# Designing a nanobody against a bacterial N-acetyltransferase

The target is a bacterial N-acetyltransferase: MSSDEITITNNPEKGRYETTVDGKLALLEYRDAGGQRYYTHTEVPPALEGRGIGSRLACAALDEAQAQQLSIVPLCPFVRSYIDRHPEYKPLVKF

The starting nanobody, numbered sequentially like the target: QVQLVESGGGLVQAGGSLRLSCTASGRTSDIRIMAWFRQAPGKERDRVSAIFEGGTLIWYHDSVKGRFTISRDNAKNTVYLQMNSLKPEDTAVYYCAALAVLDLRELLLKEYWGQGTQVTVSS

Predicted starting complex, target first:
Amino acid sequence: MSSDEITITNNPEKGRYETTVDGKLALLEYRDAGGQRYYTHTEVPPALEGRGIGSRLACAALDEAQAQQLSIVPLCPFVRSYIDRHPEYKPLVKF
Amino acid sequence: QVQLVESGGGLVQAGGSLRLSCTASGRTSDIRIMAWFRQAPGKERDRVSAIFEGGTLIWYHDSVKGRFTISRDNAKNTVYLQMNSLKPEDTAVYYCAALAVLDLRELLLKEYWGQGTQVTVSS
Repeated sequence: MSSDEITITNNPEKGRYETTVDGKLALLEYRDAGGQRYYTHTEVPPALEGRGIGSRLACAALDEAQAQQLSIVPLCPFVRSYIDRHPEYKPLVKF
Repeated sequence: QVQLVESGGGLVQAGGSLRLSCTASGRTSDIRIMAWFRQAPGKERDRVSAIFEGGTLIWYHDSVKGRFTISRDNAKNTVYLQMNSLKPEDTAVYYCAALAVLDLRELLLKEYWGQGTQVTVSS
């Protein structure tokens, strides 16, 4: 295990994927409505930028959506960019 | 308030092509998705294609993949639907739609619709 390993958890009470690194919270928010999961906001504290934490949040969210065959709507620009670079998630995107 | 104006519909022989345009005006800064729907006589309105803000994420209904191409001109707030290899089953009124995000925290969304443009594909 490397010292940089992080754990991403889904917090359904708050509607977000989250991790705490060096005491700082990074998150990816979502809302479920009408049978679709809307990804609405991604926030990585500036001190944690450049460590791939945002990408790890997106990966965890999209892998879960894929495993559950959820329909998703990526309103968040970060998640949209991640899907563009990882087109295997594109079939989940529904309008 | 957002207004959507479609153009480019018409009559075409099977195998032919048409290009639809949809221009958004008004309060367009909240628009996150622009899309094309179609409604054939006696059927429910169905999704055709969508393009997200930024222009890189695009969705197509399986029945049009490889034949239709959506694109946008961000400077003009205009989306296009290039329809190639048209089939009689593509005959429908085509509607432009836009999804505006008014409040992400409350997930407050607003749909805007154009009046539609007829596309008729003869065999």

All structures and outcomes here are model predictions, and none has been tested by experiment.

## 1. L104Y, L107M and L109M

What happens when the binder's CDR3 takes L104Y, L107M and L109M? Predicted binding is essentially unchanged, so the starting design remains the incumbent, the best design so far. Y104 rests on target T40 and L75 as leucine did. Both methionines keep contact with target Y38, and M107 also reaches target R31.

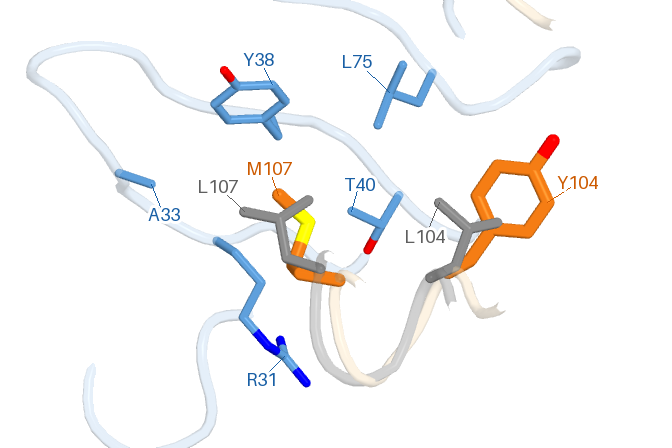
L107M and L104Y near target R31, Y38, T40 and L75, with old side chains gray, new ones orange and target residues blue. These views use one predicted model apiece and draw its polar contacts as dashes; the text follows the consensus of the predictions, so the two can differ.

## 2. A35I, E53N and T56M

How does A35I in CDR1 fare alongside E53N and T56M in CDR2? The mutant is strongly disfavored by the calculation, which cannot place it reliably on the target. In the incumbent, A35 lies against target F95, E53 forms a salt bridge and a backbone hydrogen bond with target R80, and T56 grazes target D84. Isoleucine may crowd F95, but no mutation can be singled out.

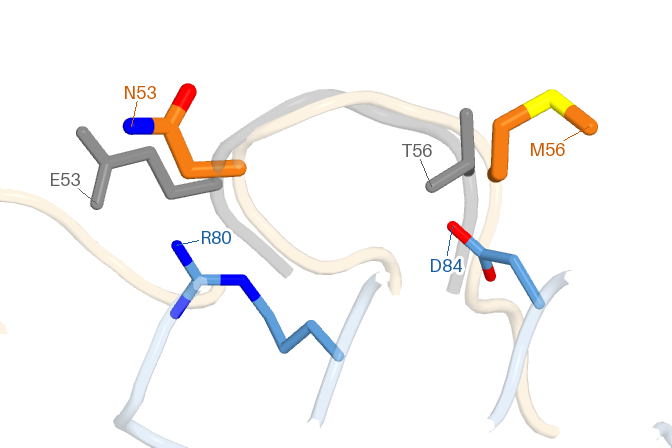
E53N and T56M with target R80 and D84.

## 3. L104F and E106F

What do the aromatic CDR3 mutations L104F and E106F bring? The calculation finds little difference, and the incumbent stays. F104 covers target T40 and L75 much as leucine does, while F106 gives up glutamate's faint contact with target R31. Binder W59 gains contact with target K94.

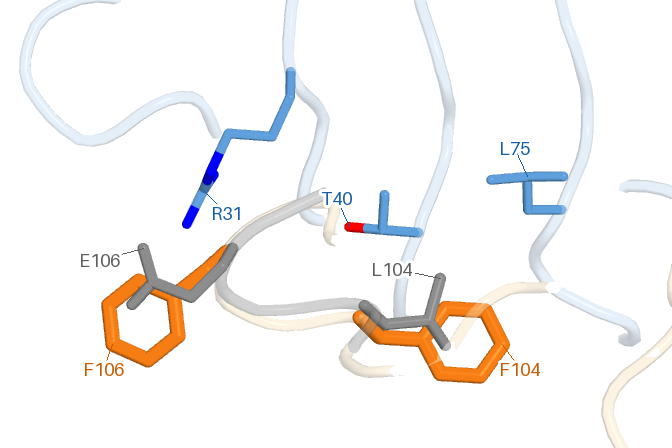
L104F and E106F with target R31, T40 and L75.

## 4. R32V, E53D and L107M

What follows from one mutation in each CDR, R32V, E53D and L107M? The combination is predicted to improve binding and becomes the incumbent. V32 only skims target L75 and R80, and the shorter D53 loses the salt bridge to R80. M107 adds target R31 to its contact with Y38, though binder L109 slips off that tyrosine.

Binder R105 now pairs with target E29 and lies against H41, which may outweigh the losses. The credit cannot be divided among the mutations.

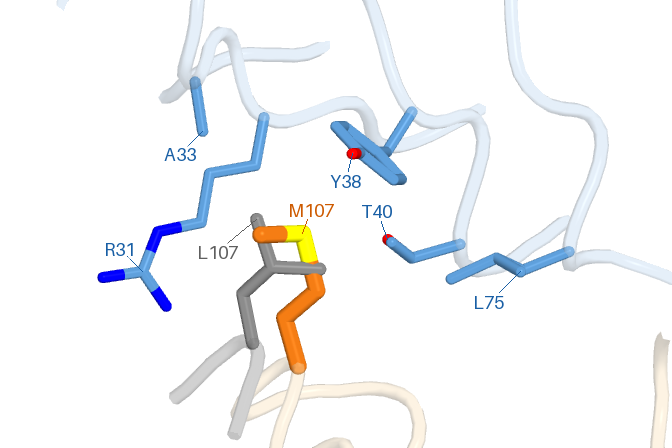
L107M among target R31, A33, Y38, T40 and L75.

## 5. V32K, L102Y and M107L

Do V32K in CDR1 and L102Y and M107L in CDR3 make a difference? Together they are expected to reduce affinity and are dropped. Neither K32 nor Y102 holds the target steadily, while L107 keeps methionine's partners, target R31 and Y38. Binder L99 and L109 gain contacts, but binder A50 leaves target F95 and binder R105 leaves target H41. The cause remains unclear.

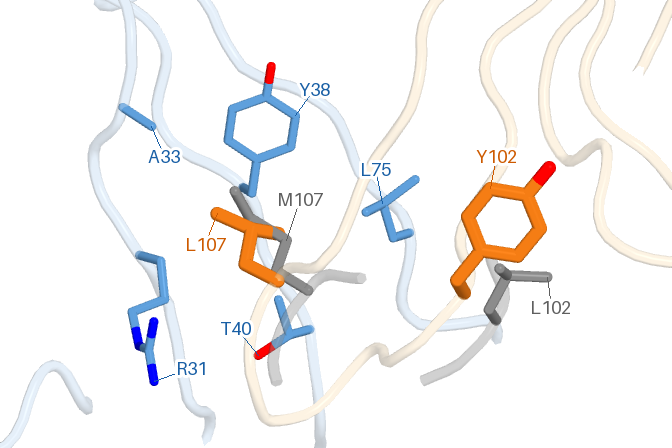
M107L and L102Y, with target R31, Y38, T40 and L75.

## 6. F52V

What is the effect of F52V alone in CDR2? It is predicted to impair binding severely, and no trustworthy complex emerges. The incumbent's F52 spans target P74, R80 and V93. A broad ring can cover both nonpolar side chains and the stem of an arginine, and valine is probably too small to do so.

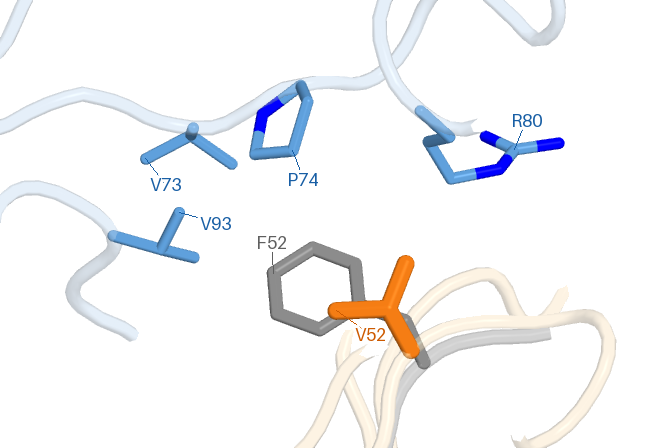
F52V beside target V73, P74, R80 and V93.

## 7. L57Y

How does the nearby CDR2 mutation L57Y compare? It is computed to be unfavorable, with the binder's placement left uncertain. L57 sits against target R80 and K90, whose long hydrocarbon stems suit leucine. The larger, more rigid tyrosine may not fit between them.

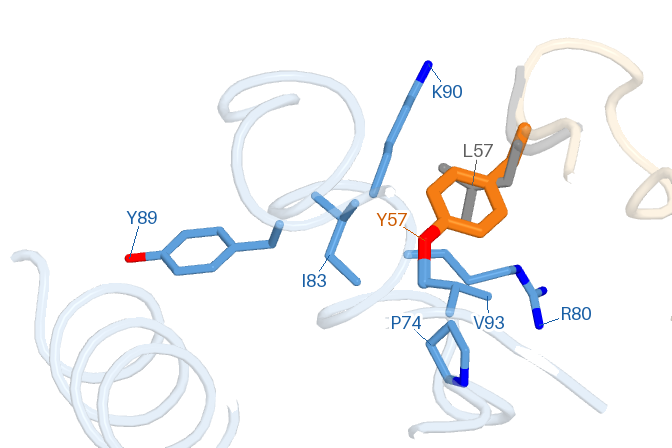
L57Y among target R80, I83, K90 and V93.

## 8. A50P and L104E

What comes of pairing A50P in CDR2 with L104E in CDR3? The calculation disfavors the pair. P50 still meets target F95, but E104 abandons target T40 and L75 and only brushes R31. Binder R105 also loses target E29 and H41, and new contacts from binder R47, W59 and L99 apparently do not compensate. A carboxylate plausibly suits this largely nonpolar patch poorly, though the proline may contribute.

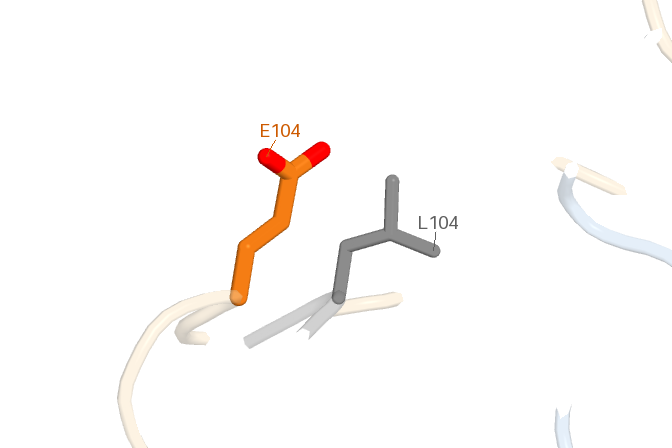
L104E, with the old binder laid onto the new pose and no target residue close enough to draw.

## 9. R105Y

What does R105Y do in CDR3? It is expected to reduce affinity, so arginine stays. Tyrosine keeps the contact with target H41 and adds a hydrogen bond to it, but cannot replace the salt bridge to target E29. Positive charge appears to be worth more here than the new bond.

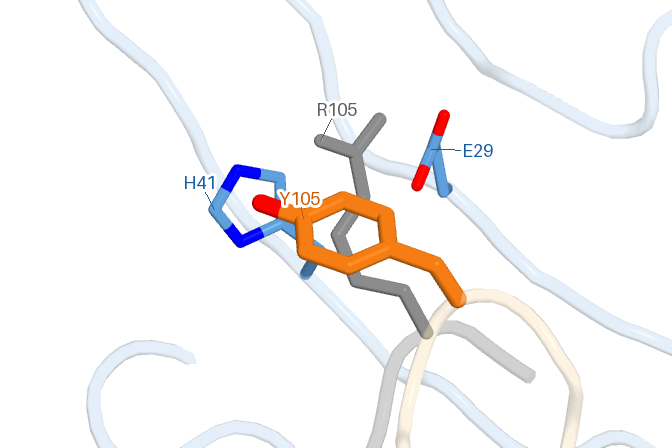
R105Y with target E29 and H41.

## 10. E106R

Does the neighboring charge reversal, E106R, matter? It is computed to be roughly neutral and is not kept. E106 has a backbone hydrogen bond with target R31, whereas R106 has no lasting partner; binder W59 meanwhile picks up target K94. The side chain at 106 seems to contribute little.

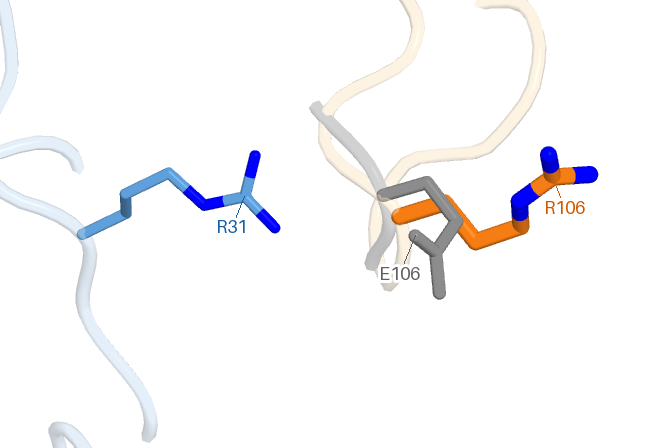
E106R beside target R31.

## 11. I33V and M107L

How do the conservative mutations I33V in CDR1 and M107L in CDR3 fare? Predicted affinity hardly moves, and the incumbent stands. V33 still touches target F95, and L107 retains target R31 and Y38. Binder R105 loses target E29 and H41 and binder A50 loses F95, but gains by binder R47, L99 and L109 may balance this.

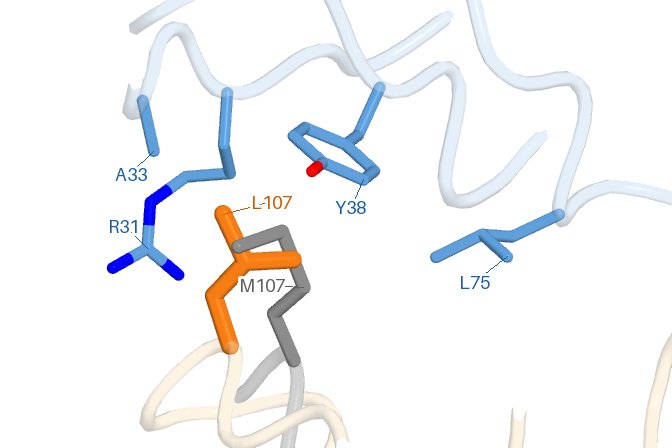
M107L near target R31, A33, Y38 and L75.

## 12. M107I

What about M107I on its own? The mutation is predicted to impair binding. Isoleucine keeps target R31 and Y38 and adds T40, and binder L109 regains Y38, while binder R105 loses target H41. Branching next to the backbone might shift the loop, but the contacts alone do not explain the result.

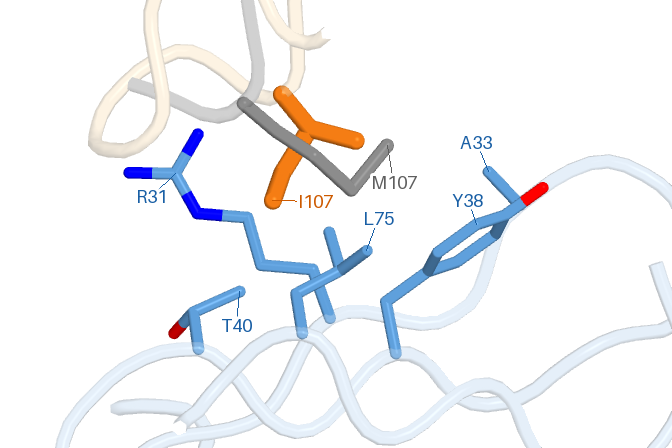
M107I among target R31, Y38, T40 and L75.

## 13. L104M and L109W

What do L104M and L109W change in CDR3? The calculation rates this mutant level with the incumbent, which stays. M104 extends from target T40 and L75 to P77, and W109 settles on target Y38 and L75, which leucine only grazed. Binder V101 loses L75, so the added bulk may partly just replace existing packing.

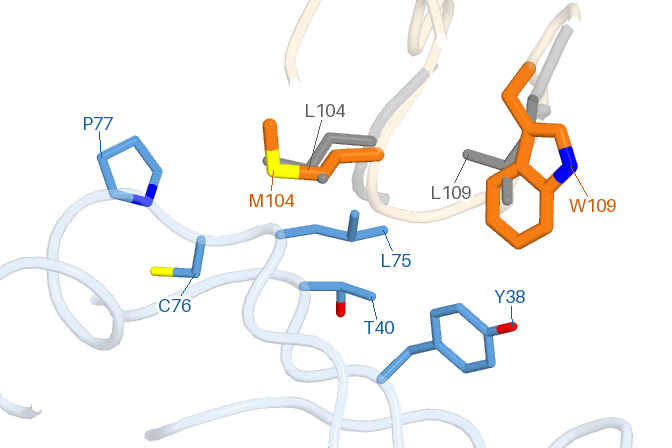
L104M and L109W with target Y38, T40, L75 and P77.

## 14. G54P and L102I

What results from G54P in CDR2 with L102I in CDR3? The pair is expected to enhance affinity greatly and becomes the incumbent. Neither position has a stable target contact before or after. Elsewhere, binder F52 gains target V73, W59 gains target K94, and R105 adds a salt bridge to target E43, while binder V101 loses target L75.

Proline and isoleucine both restrict the backbone and may hold the loops in a better shape, although their separate effects are unknown.

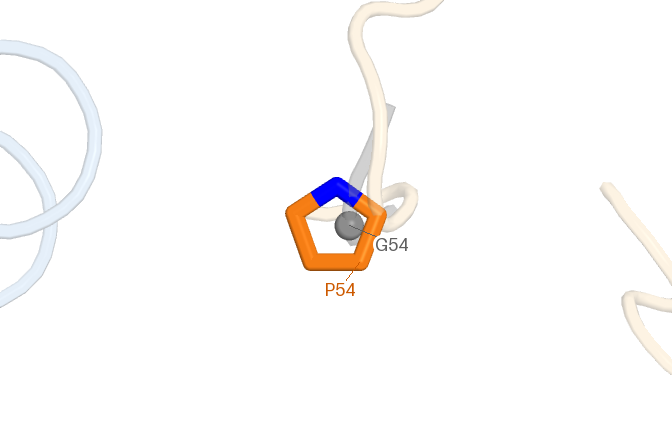
G54P, with no target residue close enough to draw.

## 15. K110A

How does trimming a CDR3 lysine with K110A turn out? It is computed to be favorable and is carried forward. Neither lysine nor alanine engages the target steadily, so the contacts offer no explanation. An indirect effect on loop shape or charge is possible.

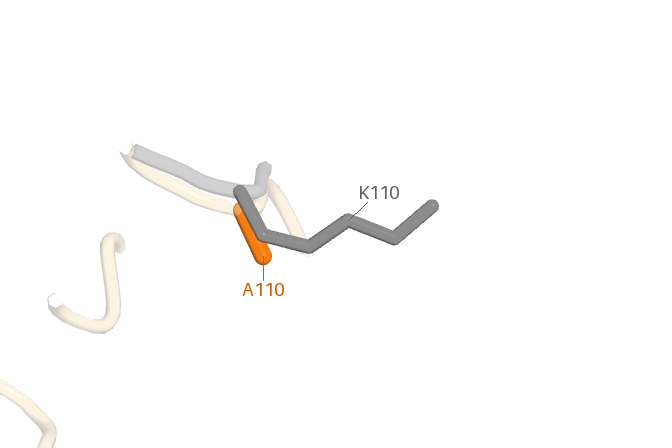
K110A, with no target residue near enough to show.

## 16. V32P, T56D and L109F

What happens with V32P, T56D and L109F, spread across the CDRs? They are predicted to impair binding sharply. P32 loses valine's hold on target L75, though F109 keeps its own. T56 hydrogen-bonds to target D84 in the incumbent, and D56 gives that up while bringing like charges together. Binder L104 also loses target T40, and R105 loses target E43, so several causes are plausible.

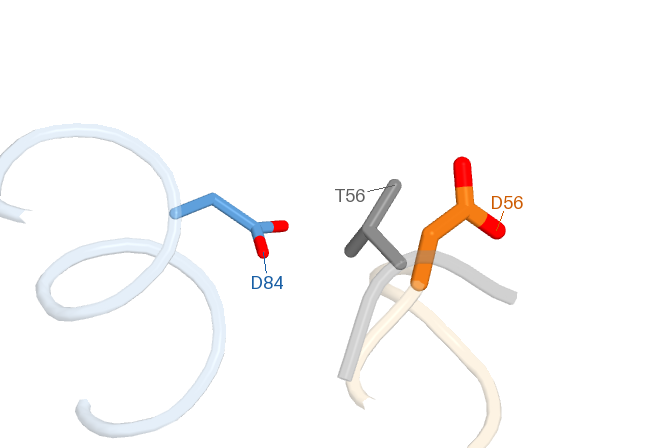
T56D beside target D84.

## 17. F52L and L104F

Where does F52L in CDR2 with L104F in CDR3 lead? The calculation heavily disfavors this mutant. L52 keeps target P74 and R80 but no longer reaches V73 or V93, whereas F104 retains target T40 and L75. Binder V101 regains L75, and R105 loses target E43. Since F104 was tolerated in mutant 3 and valine at 52 was costly, the missing ring at 52 is the likelier cause.

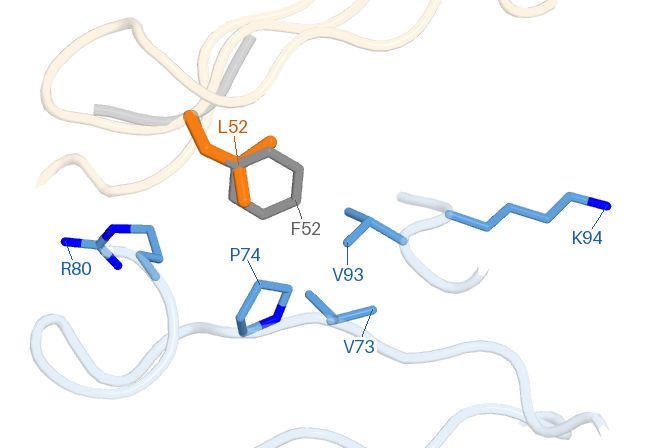
F52L with target V73, P74, R80 and V93.

## 18. L104R, R105K and E106D

How does CDR3 respond to L104R, R105K and E106D? The set is computed to be highly unfavorable. R104 touches target T40 and P77 and trades packing against L75 for a hydrogen bond to its backbone. K105 keeps the salt bridge to target E29 and gains a backbone bond with R31, but loses E43 and H41. D106 loses its bond with R31, and binder M107 leaves target L75. Lysine may lack the breadth to serve both glutamates, though its effect is not isolated.

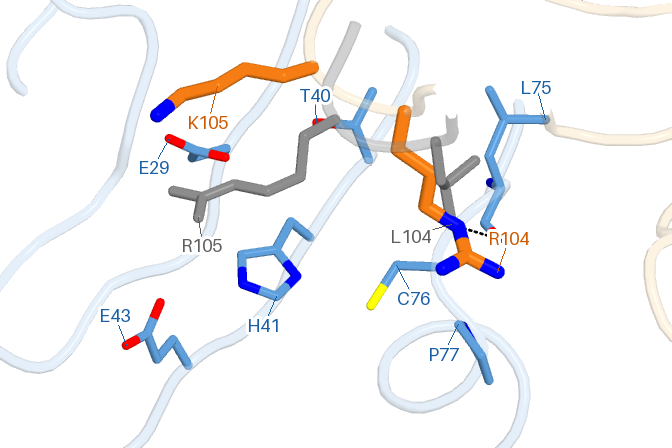
L104R and R105K with target E29, T40, H41, E43, L75 and P77.

## 19. T56N and L109D

What do T56N in CDR2 and L109D in CDR3 produce? They are expected to reduce affinity substantially. N56 loses the hydrogen bond to target D84, and the charged D109 no longer rests on target L75. Binder P54 gains a backbone bond with target R80, apparently too little to compensate. Either mutation could be responsible.

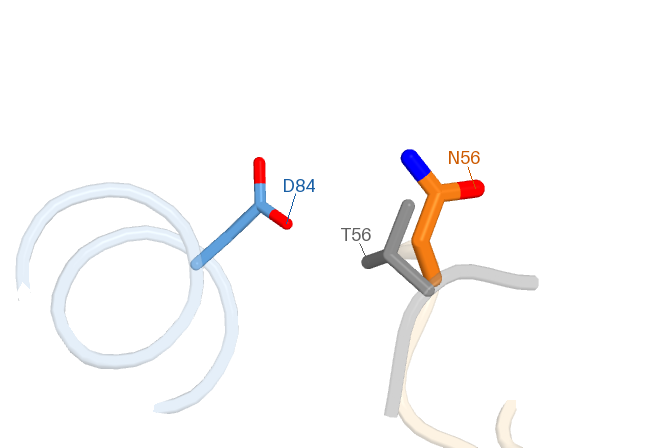
T56N beside target D84.

## What this target wants from a binder

The best design carries R32V, E53D, G54P, L102I, L107M and K110A, and is predicted to bind far better than the start: QVQLVESGGGLVQAGGSLRLSCTASGRTSDIVIMAWFRQAPGKERDRVSAIFDPGTLIWYHDSVKGRFTISRDNAKNTVYLQMNSLKPEDTAVYYCAALAVIDLREMLLAEYWGQGTQVTVSS

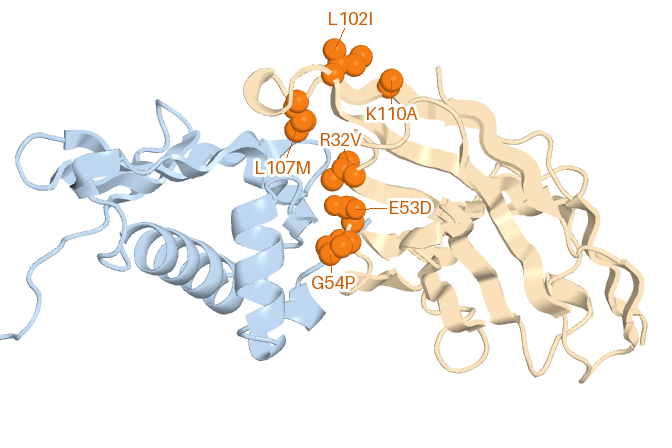
The final complex, with the target pale blue, the binder pale orange and side chains that differ from the start as orange spheres.

The predictions favor a nonpolar cradle for target F95, formed by binder I33, A35, A50 and W59 with framework F37 and R47, the last also bonding to its backbone. In CDR2 they favor the ring of F52 over target V73, P74, R80 and V93, leucine at 57 against target R80, I83 and K90, and probably the T56 hydrogen bond to target D84.

In CDR3 they favor arginine at 105, facing target E29, H41 and E43, and uncharged, hydrophobic side chains at 104, 107 and 109 over target Y38, T40 and L75. Methionine or leucine suits 107, while 106 is tolerant. Away from the contacts, P54 with I102, and A110, are also favored.

The calculations argue against shrinking F52, tyrosine at 57 or 105, and isoleucine at 107. Charges at 104 or 109 and replacements for T56 also look unfavorable, although these were seen only alongside other mutations.